The starting design was a 94-residue minibinder that laid its β-strands and a loop against a bacterial DinB-like domain-containing protein.

Target sequence: MVRNGFLVSTVMAAMFYLASPAVAQVPSFQDSQVTDIETMKDKFIGLAQAFNESQYDWRPMEGVRSVRDVLGLIIAECHVFPTAWGHEAPAGAASGFGAELQRAGALQRSEIISELDSAFDHLIGVVRGMDNTERMADSNYFGRPMTITANIVVSMGDMHEHLGQLIAYARTNEVVPPWSR

Starting binder sequence: MDEKELIEKVREILRELLDLHGYEFESQSLIEQKDKYILQAYIKSKDDDDGDGKELFLEANIKEDEDGNYVVKAYLFDDDFDLIDEKEFIVFNQ

Co-folded model of the target and the binder:
Amino acid sequence: MVRNGFLVSTVMAAMFYLASPAVAQVPSFQDSQVTDIETMKDKFIGLAQAFNESQYDWRPMEGVRSVRDVLGLIIAECHVFPTAWGHEAPAGAASGFGAELQRAGALQRSEIISELDSAFDHLIGVVRGMDNTERMADSNYFGRPMTITANIVVSMGDMHEHLGQLIAYARTNEVVPPWSR
Amino acid sequence: MDEKELIEKVREILRELLDLHGYEFESQSLIEQKDKYILQAYIKSKDDDDGDGKELFLEANIKEDEDGNYVVKAYLFDDDFDLIDEKEFIVFNQ
Repeated sequence: MVRNGFLVSTVMAAMFYLASPAVAQVPSFQDSQVTDIETMKDKFIGLAQAFNESQYDWRPMEGVRSVRDVLGLIIAECHVFPTAWGHEAPAGAASGFGAELQRAGALQRSEIISELDSAFDHLIGVVRGMDNTERMADSNYFGRPMTITANIVVSMGDMHEHLGQLIAYARTNEVVPPWSR
Repeated sequence: MDEKELIEKVREILRELLDLHGYEFESQSLIEQKDKYILQAYIKSKDDDDGDGKELFLEANIKEDEDGNYVVKAYLFDDDFDLIDEKEFIVFNQ
């Protein structure tokens, strides 16, 4: 009768080396930003649809943006922020931020909903198509120098601040955001 | 007139307007487009007084008119992009 203590030790060592988990690839900067912007798009369009016509002119106080003004700003930002990253605004946009803000701020509800969709698709397309070398180039955020990478972060930050503003407007008017239903 | 001279004349007019309200240029950039220039500037308060370290953005659209002069449309924004003021003026090309 032979006792094989050596074989037990060998099996234990082999099992230890086979326990490595697979690691999923971390999404790129571009893929992560596109996912975030797609979520922002869905939320802004959902809110734009949830407010009725008369609510578009509601504002919390005189001298503060209305629902229409916030949504017009987002359209203008989708069109104009990419120009600082070297990507032209779509053909229907006014040239420059001030002119585009005034154009977009005058839109009717149905026009705003339609333009939000195409404006976000433009922004998403620009970010999706931008490679890492391009993102490392110099840019200006309204005359403030920074890399294109930093400019994208600051730009998306501003848009998210206004999403928060619009969510608060919805709650104040007892409008239920679509993702809360 | 050439681009450099035009932009400097526009900057000087805008600097005088900003100075009267206690603001000054911090940094700026120029965007050349097919039919106009867009001057963008980061604006800060000059303020040595209490409680006013505001940051603003200026955008000036500079476009040649039919007579060869330059129409300048300037916008002043706060850091939330609310429009604070707008001005229009002409730079004559002699």

The binder's strands covered two stretches of the target, Ser95 to Gln102 and Asn140 to Arg144. Its loop from Asp80 to Asp82 met target Arg65 and set binder Phe81 among the target's aromatic side chains. Nothing was measured in a laboratory: the structures were predicted, and each effect was judged from the computed interface. All mutations were in the binder, and the contacts named for them are target residues.

The first mutant changed glutamine 40 to leucine, phenylalanine 57 to methionine, aspartate 79 to histidine and aspartate 82 to tyrosine. Gln40 had touched Phe142, Phe57 both Tyr141 and Phe142, and Asp79 had grazed Asp158; Asp82 had formed a salt bridge with Arg65. The mutant was predicted to bind worse. Tyr82 reached Val64 and Arg65 but could not replace the charge pairing, and Met57 lost Tyr141. Either loss may have mattered.

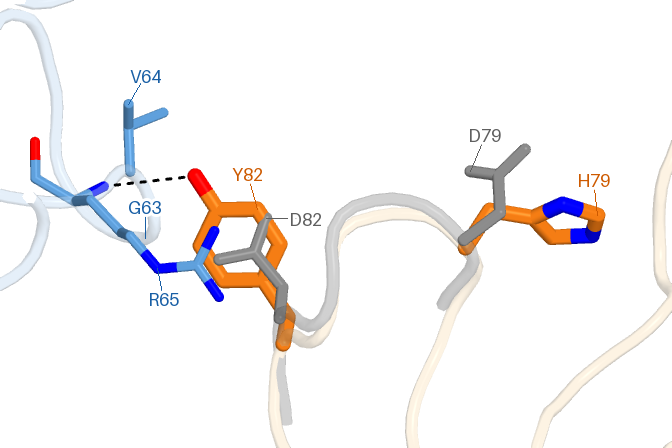
Aspartate 82 to tyrosine and aspartate 79 to histidine near target Val64 and Arg65, with old side chains gray, new ones orange and target residues blue. In every panel, a dashed line is a polar contact in that particular model; only those that persist from model to model count as bonds in the text.

Next came isoleucine 38 to threonine and phenylalanine 81 to tryptophan. Ile38 had brushed Ser95 and Gly96, while binder Phe81 had nestled against Phe97, Tyr141, Phe142, Asp158 and the target's own Phe81. The modelled interface deteriorated sharply. Thr38 made no lasting contact, and Trp81 gained Leu73 but lost three former neighbours, suggesting that its double ring fitted poorly.

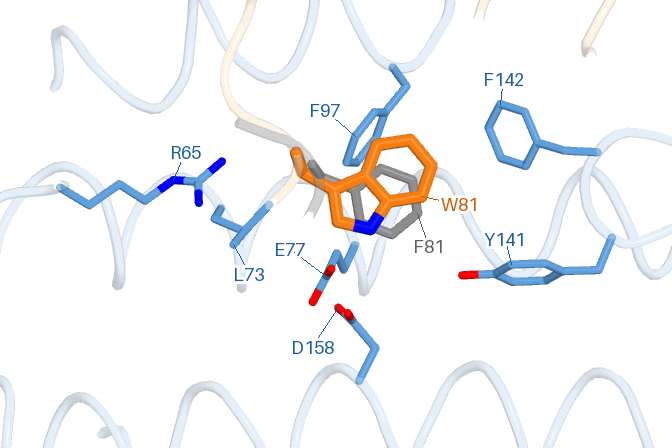
Phenylalanine 81 to tryptophan, with target Leu73, Phe97, Tyr141 and Phe142.

Another mutant combined tyrosine 42 to phenylalanine, tyrosine 75 to histidine, phenylalanine 81 to tyrosine and glutamate 86 to aspartate. Besides the aromatic cluster, the old residues had contacted Arg144 (Tyr42), Gly98 (Tyr75) and Gln102 (Glu86). It was a far poorer predicted binder. No reliable binding arrangement emerged, so contacts could not explain why.

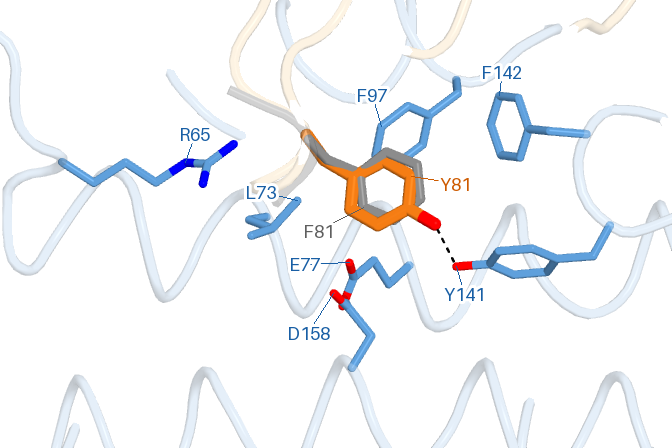
Phenylalanine 81 to tyrosine, with target Glu77, Phe97, Tyr141 and Phe142.

Serine 27 to leucine, alanine 41 to threonine, tyrosine 42 to aspartate and phenylalanine 57 to methionine all altered residues facing Tyr141 to Arg144, where Ser27 had hydrogen-bonded to the Gly143 backbone. Together they were predicted to weaken binding. Asp42 gained a salt bridge with Arg144 and a backbone bond to Phe142, but these apparently did not offset Leu27 losing contact and Met57 again missing Tyr141.

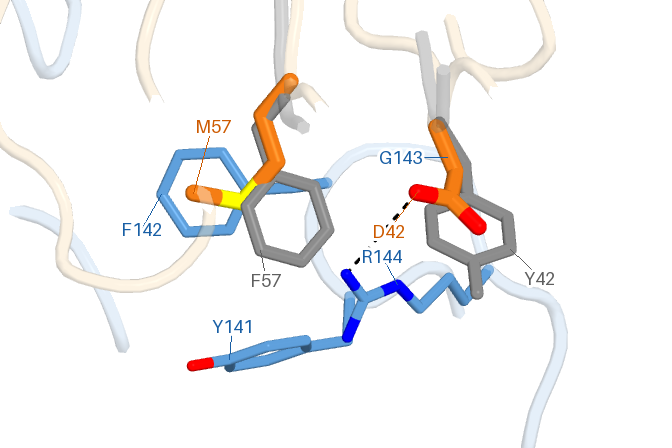
Tyrosine 42 to aspartate and phenylalanine 57 to methionine, with target Tyr141 to Arg144.

The next mutant carried alanine 41 to asparagine, phenylalanine 77 to leucine, aspartate 79 to threonine and leucine 83 to asparagine. Only Phe77 had made substantial contact, with Phe97, Gly98 and Leu101. Predicted binding was essentially unchanged. Leu77 kept just Phe97, so a smaller hydrophobic side chain seemed sufficient.

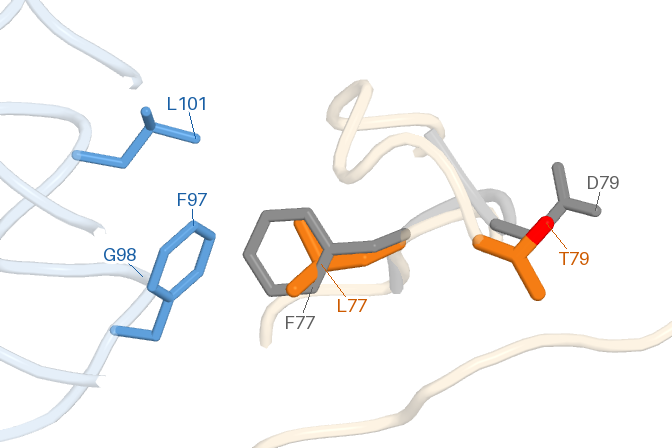
Phenylalanine 77 to leucine and aspartate 79 to threonine, with target Phe97, Gly98 and Leu101.

Glutamate 59 to methionine was paired with phenylalanine 77 to tryptophan. Glu59 had rested against Gly96 and Phe97 and hydrogen-bonded to the backbone of Phe97 and Gly98, the patch Phe77 also touched. The pair was predicted to bind much worse, and the model could not place the binder with confidence. Losing the carboxylate, which suits backbone NH groups, or crowding by tryptophan could have been responsible.

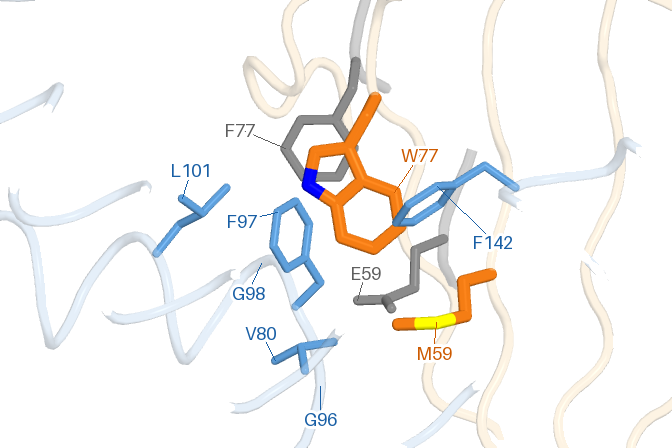
Glutamate 59 to methionine and phenylalanine 77 to tryptophan, with target Gly96 to Gly98.

Phenylalanine 57 to histidine, asparagine 61 to leucine, aspartate 80 to glutamate and phenylalanine 81 to tyrosine followed. Two of these changed rings that touched Tyr141 and Phe142. Asn61 had grazed Ser95, and Asp80 had made a backbone bond to Arg65 while lying near the acidic Asp158 and Glu161. This mutant was predicted to bind far more weakly. Tyr81 hydrogen-bonded to Tyr141 but lost target Phe81, and His57 lost Tyr141. No single cause could be separated.

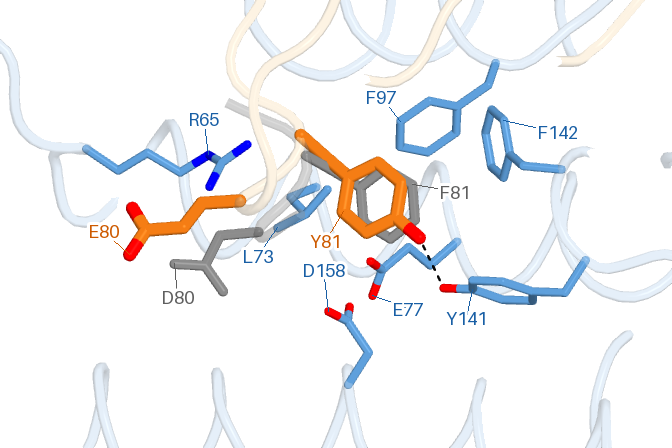
Phenylalanine 81 to tyrosine and aspartate 80 to glutamate, with target Arg65, Tyr141 and Asp158.

Aspartate 80 to glutamate, beside Arg65, was then combined with only glutamine 40 to alanine, beside Phe142. The modelled interface deteriorated greatly. Both new residues kept those partners, and Glu80 even escaped the nearby negative charges, so their own contacts did not explain the result. Binder Phe81 lost Tyr141, however, hinting that the loop had shifted.

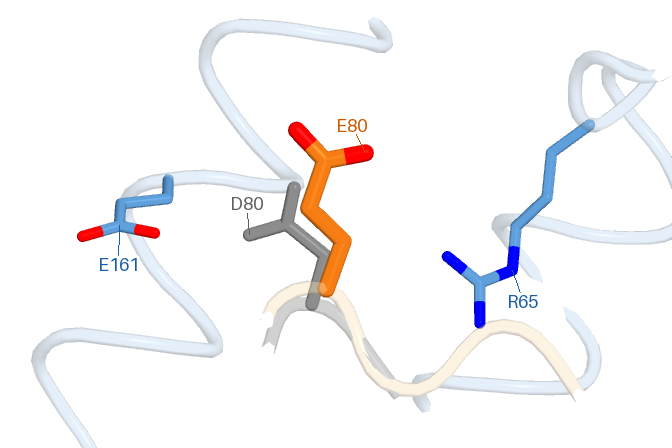
Aspartate 80 to glutamate, with target Arg65 and Glu161.

Glutamine 40 to histidine, tyrosine 42 to proline, tyrosine 75 to tryptophan and phenylalanine 81 to histidine changed residues that had touched Phe142, Arg144, Gly98 and the aromatic cluster, respectively. Predicted binding stayed about level. Trp75 extended to Ala99 and Gln102. His81 kept most of the cluster and hydrogen-bonded to Glu77 and Tyr141, which may have compensated for burying a polar ring.

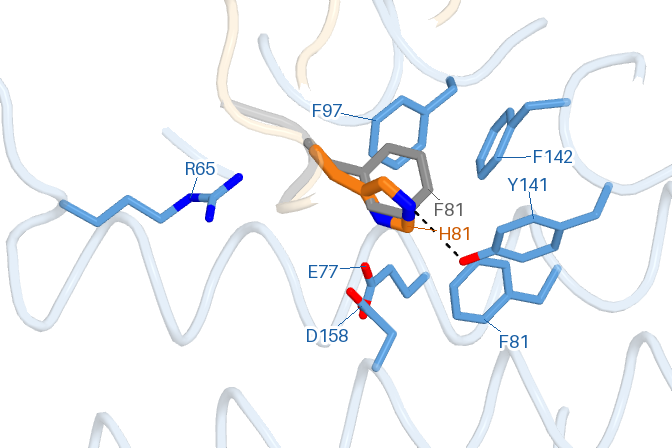
Phenylalanine 81 to histidine, with target Glu77, Phe81, Phe97 and Tyr141.

A further mutant had glutamine 33 to glutamate, isoleucine 38 to arginine, glutamine 40 to histidine and phenylalanine 81 to leucine. Gln33 had hydrogen-bonded to Ser95, near Ile38, while the other two had touched Phe142. It was predicted to bind about as well as the start. Arg38 bonded to Thr83, and Leu81 retained target Phe81, Phe97 and Phe142, suggesting that a ring was not essential.

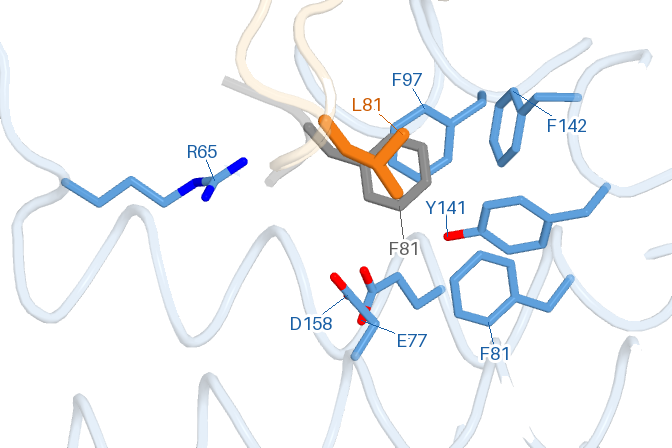
Phenylalanine 81 to leucine, with target Phe81, Phe97 and Phe142.

Aspartate 82 to serine and glutamate 86 to aspartate changed the partners of Arg65 and Gln102. The result was a poorer predicted binder. Both new side chains made only glancing contact. Although binder Asp80 took up a salt bridge with Arg65, this second decline without Asp82 suggested that the charge was best supplied from position 82.

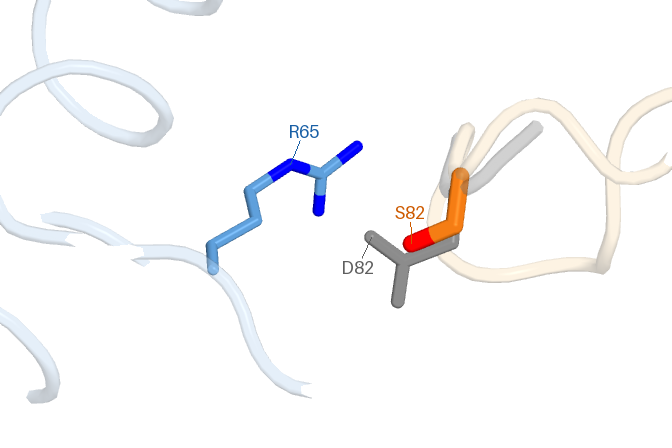
Aspartate 82 to serine, with target Arg65.

Serine 29 to valine and tyrosine 75 to tryptophan altered residues lying against Asn140 and Gly98. They were predicted to strengthen binding, and this mutant became the best design so far, the parent of those that followed. The partners stayed the same, so the contacts gave no clear reason. Valine favours β-strands, and tryptophan offers a broad face to a glycine, so either could have helped.

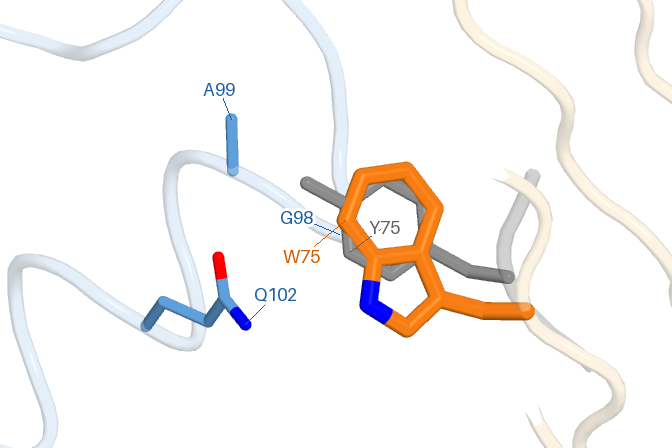
Tyrosine 75 to tryptophan, with target Gly98, Ala99 and Gln102.

Tyrosine 42 to threonine and phenylalanine 81 to isoleucine revisited the contacts with Arg144 and the aromatic cluster. This mutant was predicted to bind more weakly than the best design so far. Thr42 kept Arg144 and added a backbone bond to Phe142. Ile81 gained Leu73 but lost Tyr141 and Asp158. Leucine had lost those too without evident cost, so isoleucine's different branching, or the threonine, may have been the difficulty.

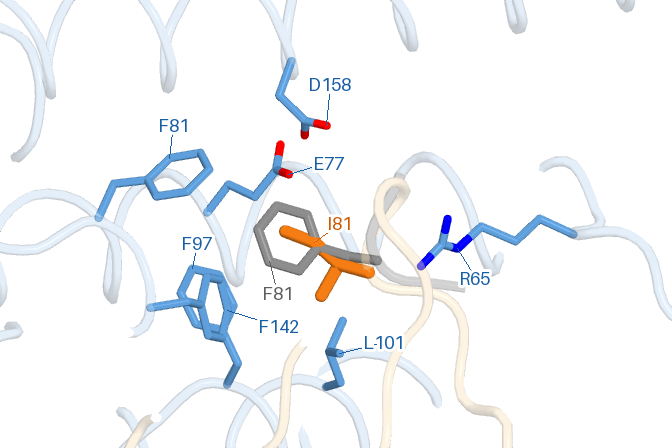
Phenylalanine 81 to isoleucine, with target Phe81, Phe97, Phe142 and Asp158.

Asparagine 61 to aspartate was tried with phenylalanine 77 to methionine. Asn61 had skimmed Ser95 and Ala99, and Phe77 had touched Phe97 and Leu101. The modelled interface was neither better nor worse. Met77, like leucine earlier, kept only Phe97, again implying that the Leu101 contact was dispensable.

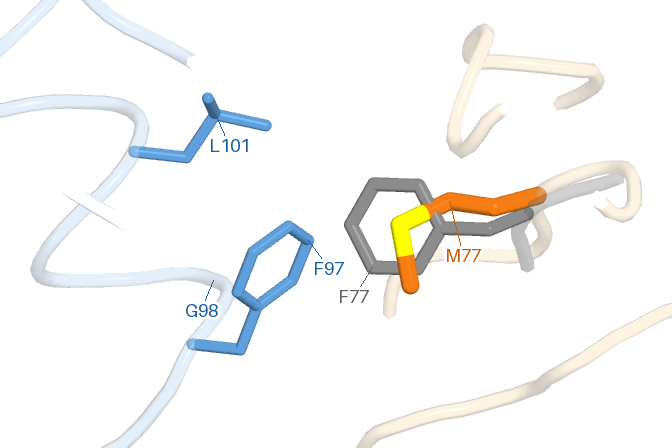
Phenylalanine 77 to methionine, with target Phe97, Gly98 and Leu101.

Lysine 34 to arginine and aspartate 52 to glycine changed two loop residues that had no persistent contact with the target. Predicted binding hardly moved, probably because neither replacement reached the target either.

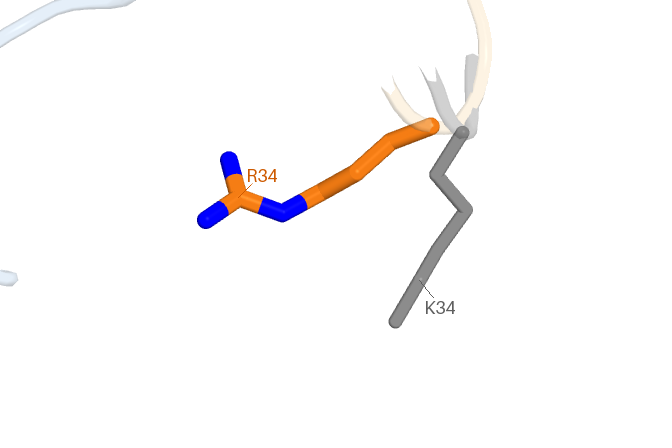
Lysine 34 to arginine, with no target residue close enough to be drawn.

Serine 27 to alanine, lysine 36 to leucine, glutamate 59 to tyrosine and aspartate 80 to glycine each replaced a residue hydrogen-bonded to the target. Their partners had been, in order, Gly143, Ser95, Phe97 with Gly98, and Arg65 with His162. The mutant was predicted to bind much worse. The bonds to Gly143, Ser95, Gly98 and His162 disappeared, and the extra packing of Tyr59 against Phe142 apparently could not repay them.

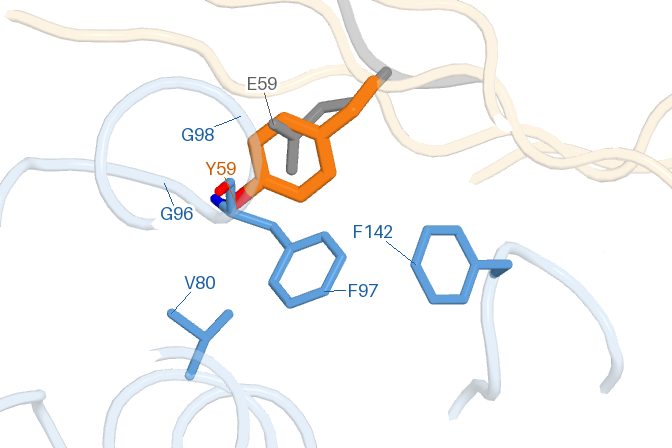
Glutamate 59 to tyrosine, with target Gly96 to Gly98 and Phe142.

Isoleucine 31 to glutamate, lysine 34 to arginine, lysine 36 to glutamate and isoleucine 43 to leucine came next. Only Lys36 had steadily engaged the target, at Ser95. This mutant was a better predicted binder and became the best design so far. Arg34 now bonded to the backbone of Pro90 and Ala93, and as Glu36 withdrew from Ser95, binder Ile38 and Asn61 engaged it. Since Arg34 had previously brought no gain, any benefit from it probably depended on the accompanying mutations.

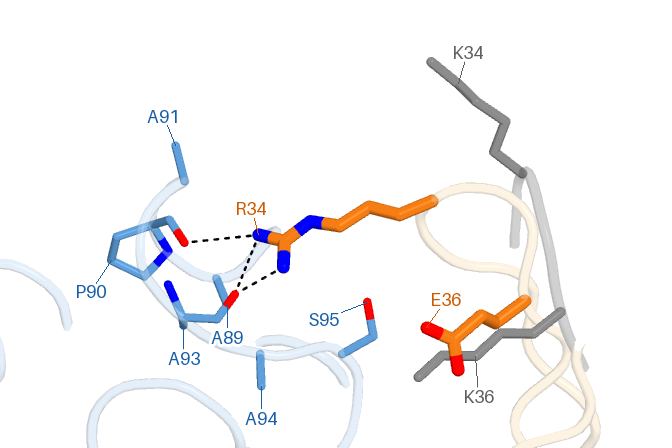
Lysine 34 to arginine and lysine 36 to glutamate, with target Pro90, Ala93 and Ser95.

Tyrosine 42 to proline was then paired with glutamate 86 to lysine. Tyr42 had touched Gly143 and Arg144 and made a backbone bond to Phe142, whereas Glu86 only grazed Gln102. Predicted binding remained much the same. Pro42 lost the backbone bond but kept the packing, and Lys86 made no lasting contact, so neither original side chain seemed essential.

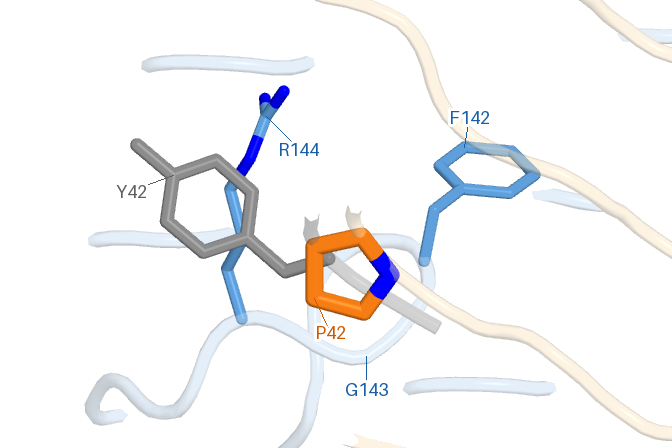
Tyrosine 42 to proline, with target Phe142, Gly143 and Arg144.

The best design overall therefore carried Val29, Glu31, Arg34, Glu36, Leu43 and Trp75. It was predicted to bind better than the start, with a confidently modelled interface.

Final binder sequence: MDEKELIEKVREILRELLDLHGYEFESQVLEEQRDEYILQAYLKSKDDDDGDGKELFLEANIKEDEDGNYVVKAWLFDDDFDLIDEKEFIVFNQ

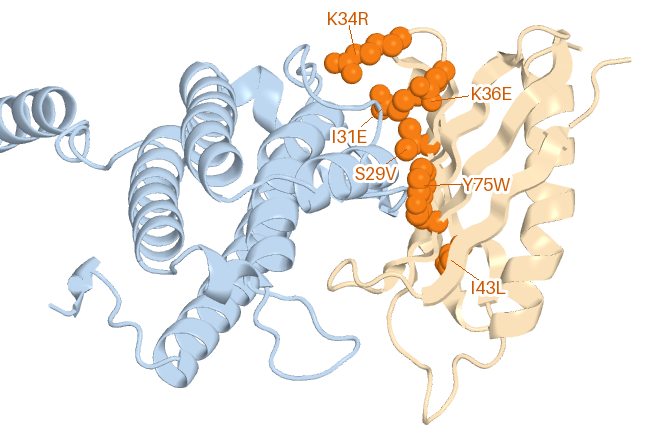
The whole final complex, with the target pale blue, the binder pale orange and side chains that differ from the start as orange spheres.

Because mutations always came in groups, the lessons for single positions are inferences. The predictions favour phenylalanine at binder position 81, within the target's aromatic cluster, with leucine or histidine tolerated. They favour aspartates on either side of it facing target Arg65, Glu59 against the backbone of target Phe97 and Gly98, and Phe57 against target Tyr141 and Phe142. Binder position 77 appears to need only a moderately sized hydrophobic side chain. Gains accompanied Val29 with Trp75, and Arg34 with its three companion mutations. The predictions argue against tryptophan, tyrosine or isoleucine at position 81, and against replacing binder Phe57, Glu59, Asp80 or Asp82, since every mutant that did so was predicted to bind worse.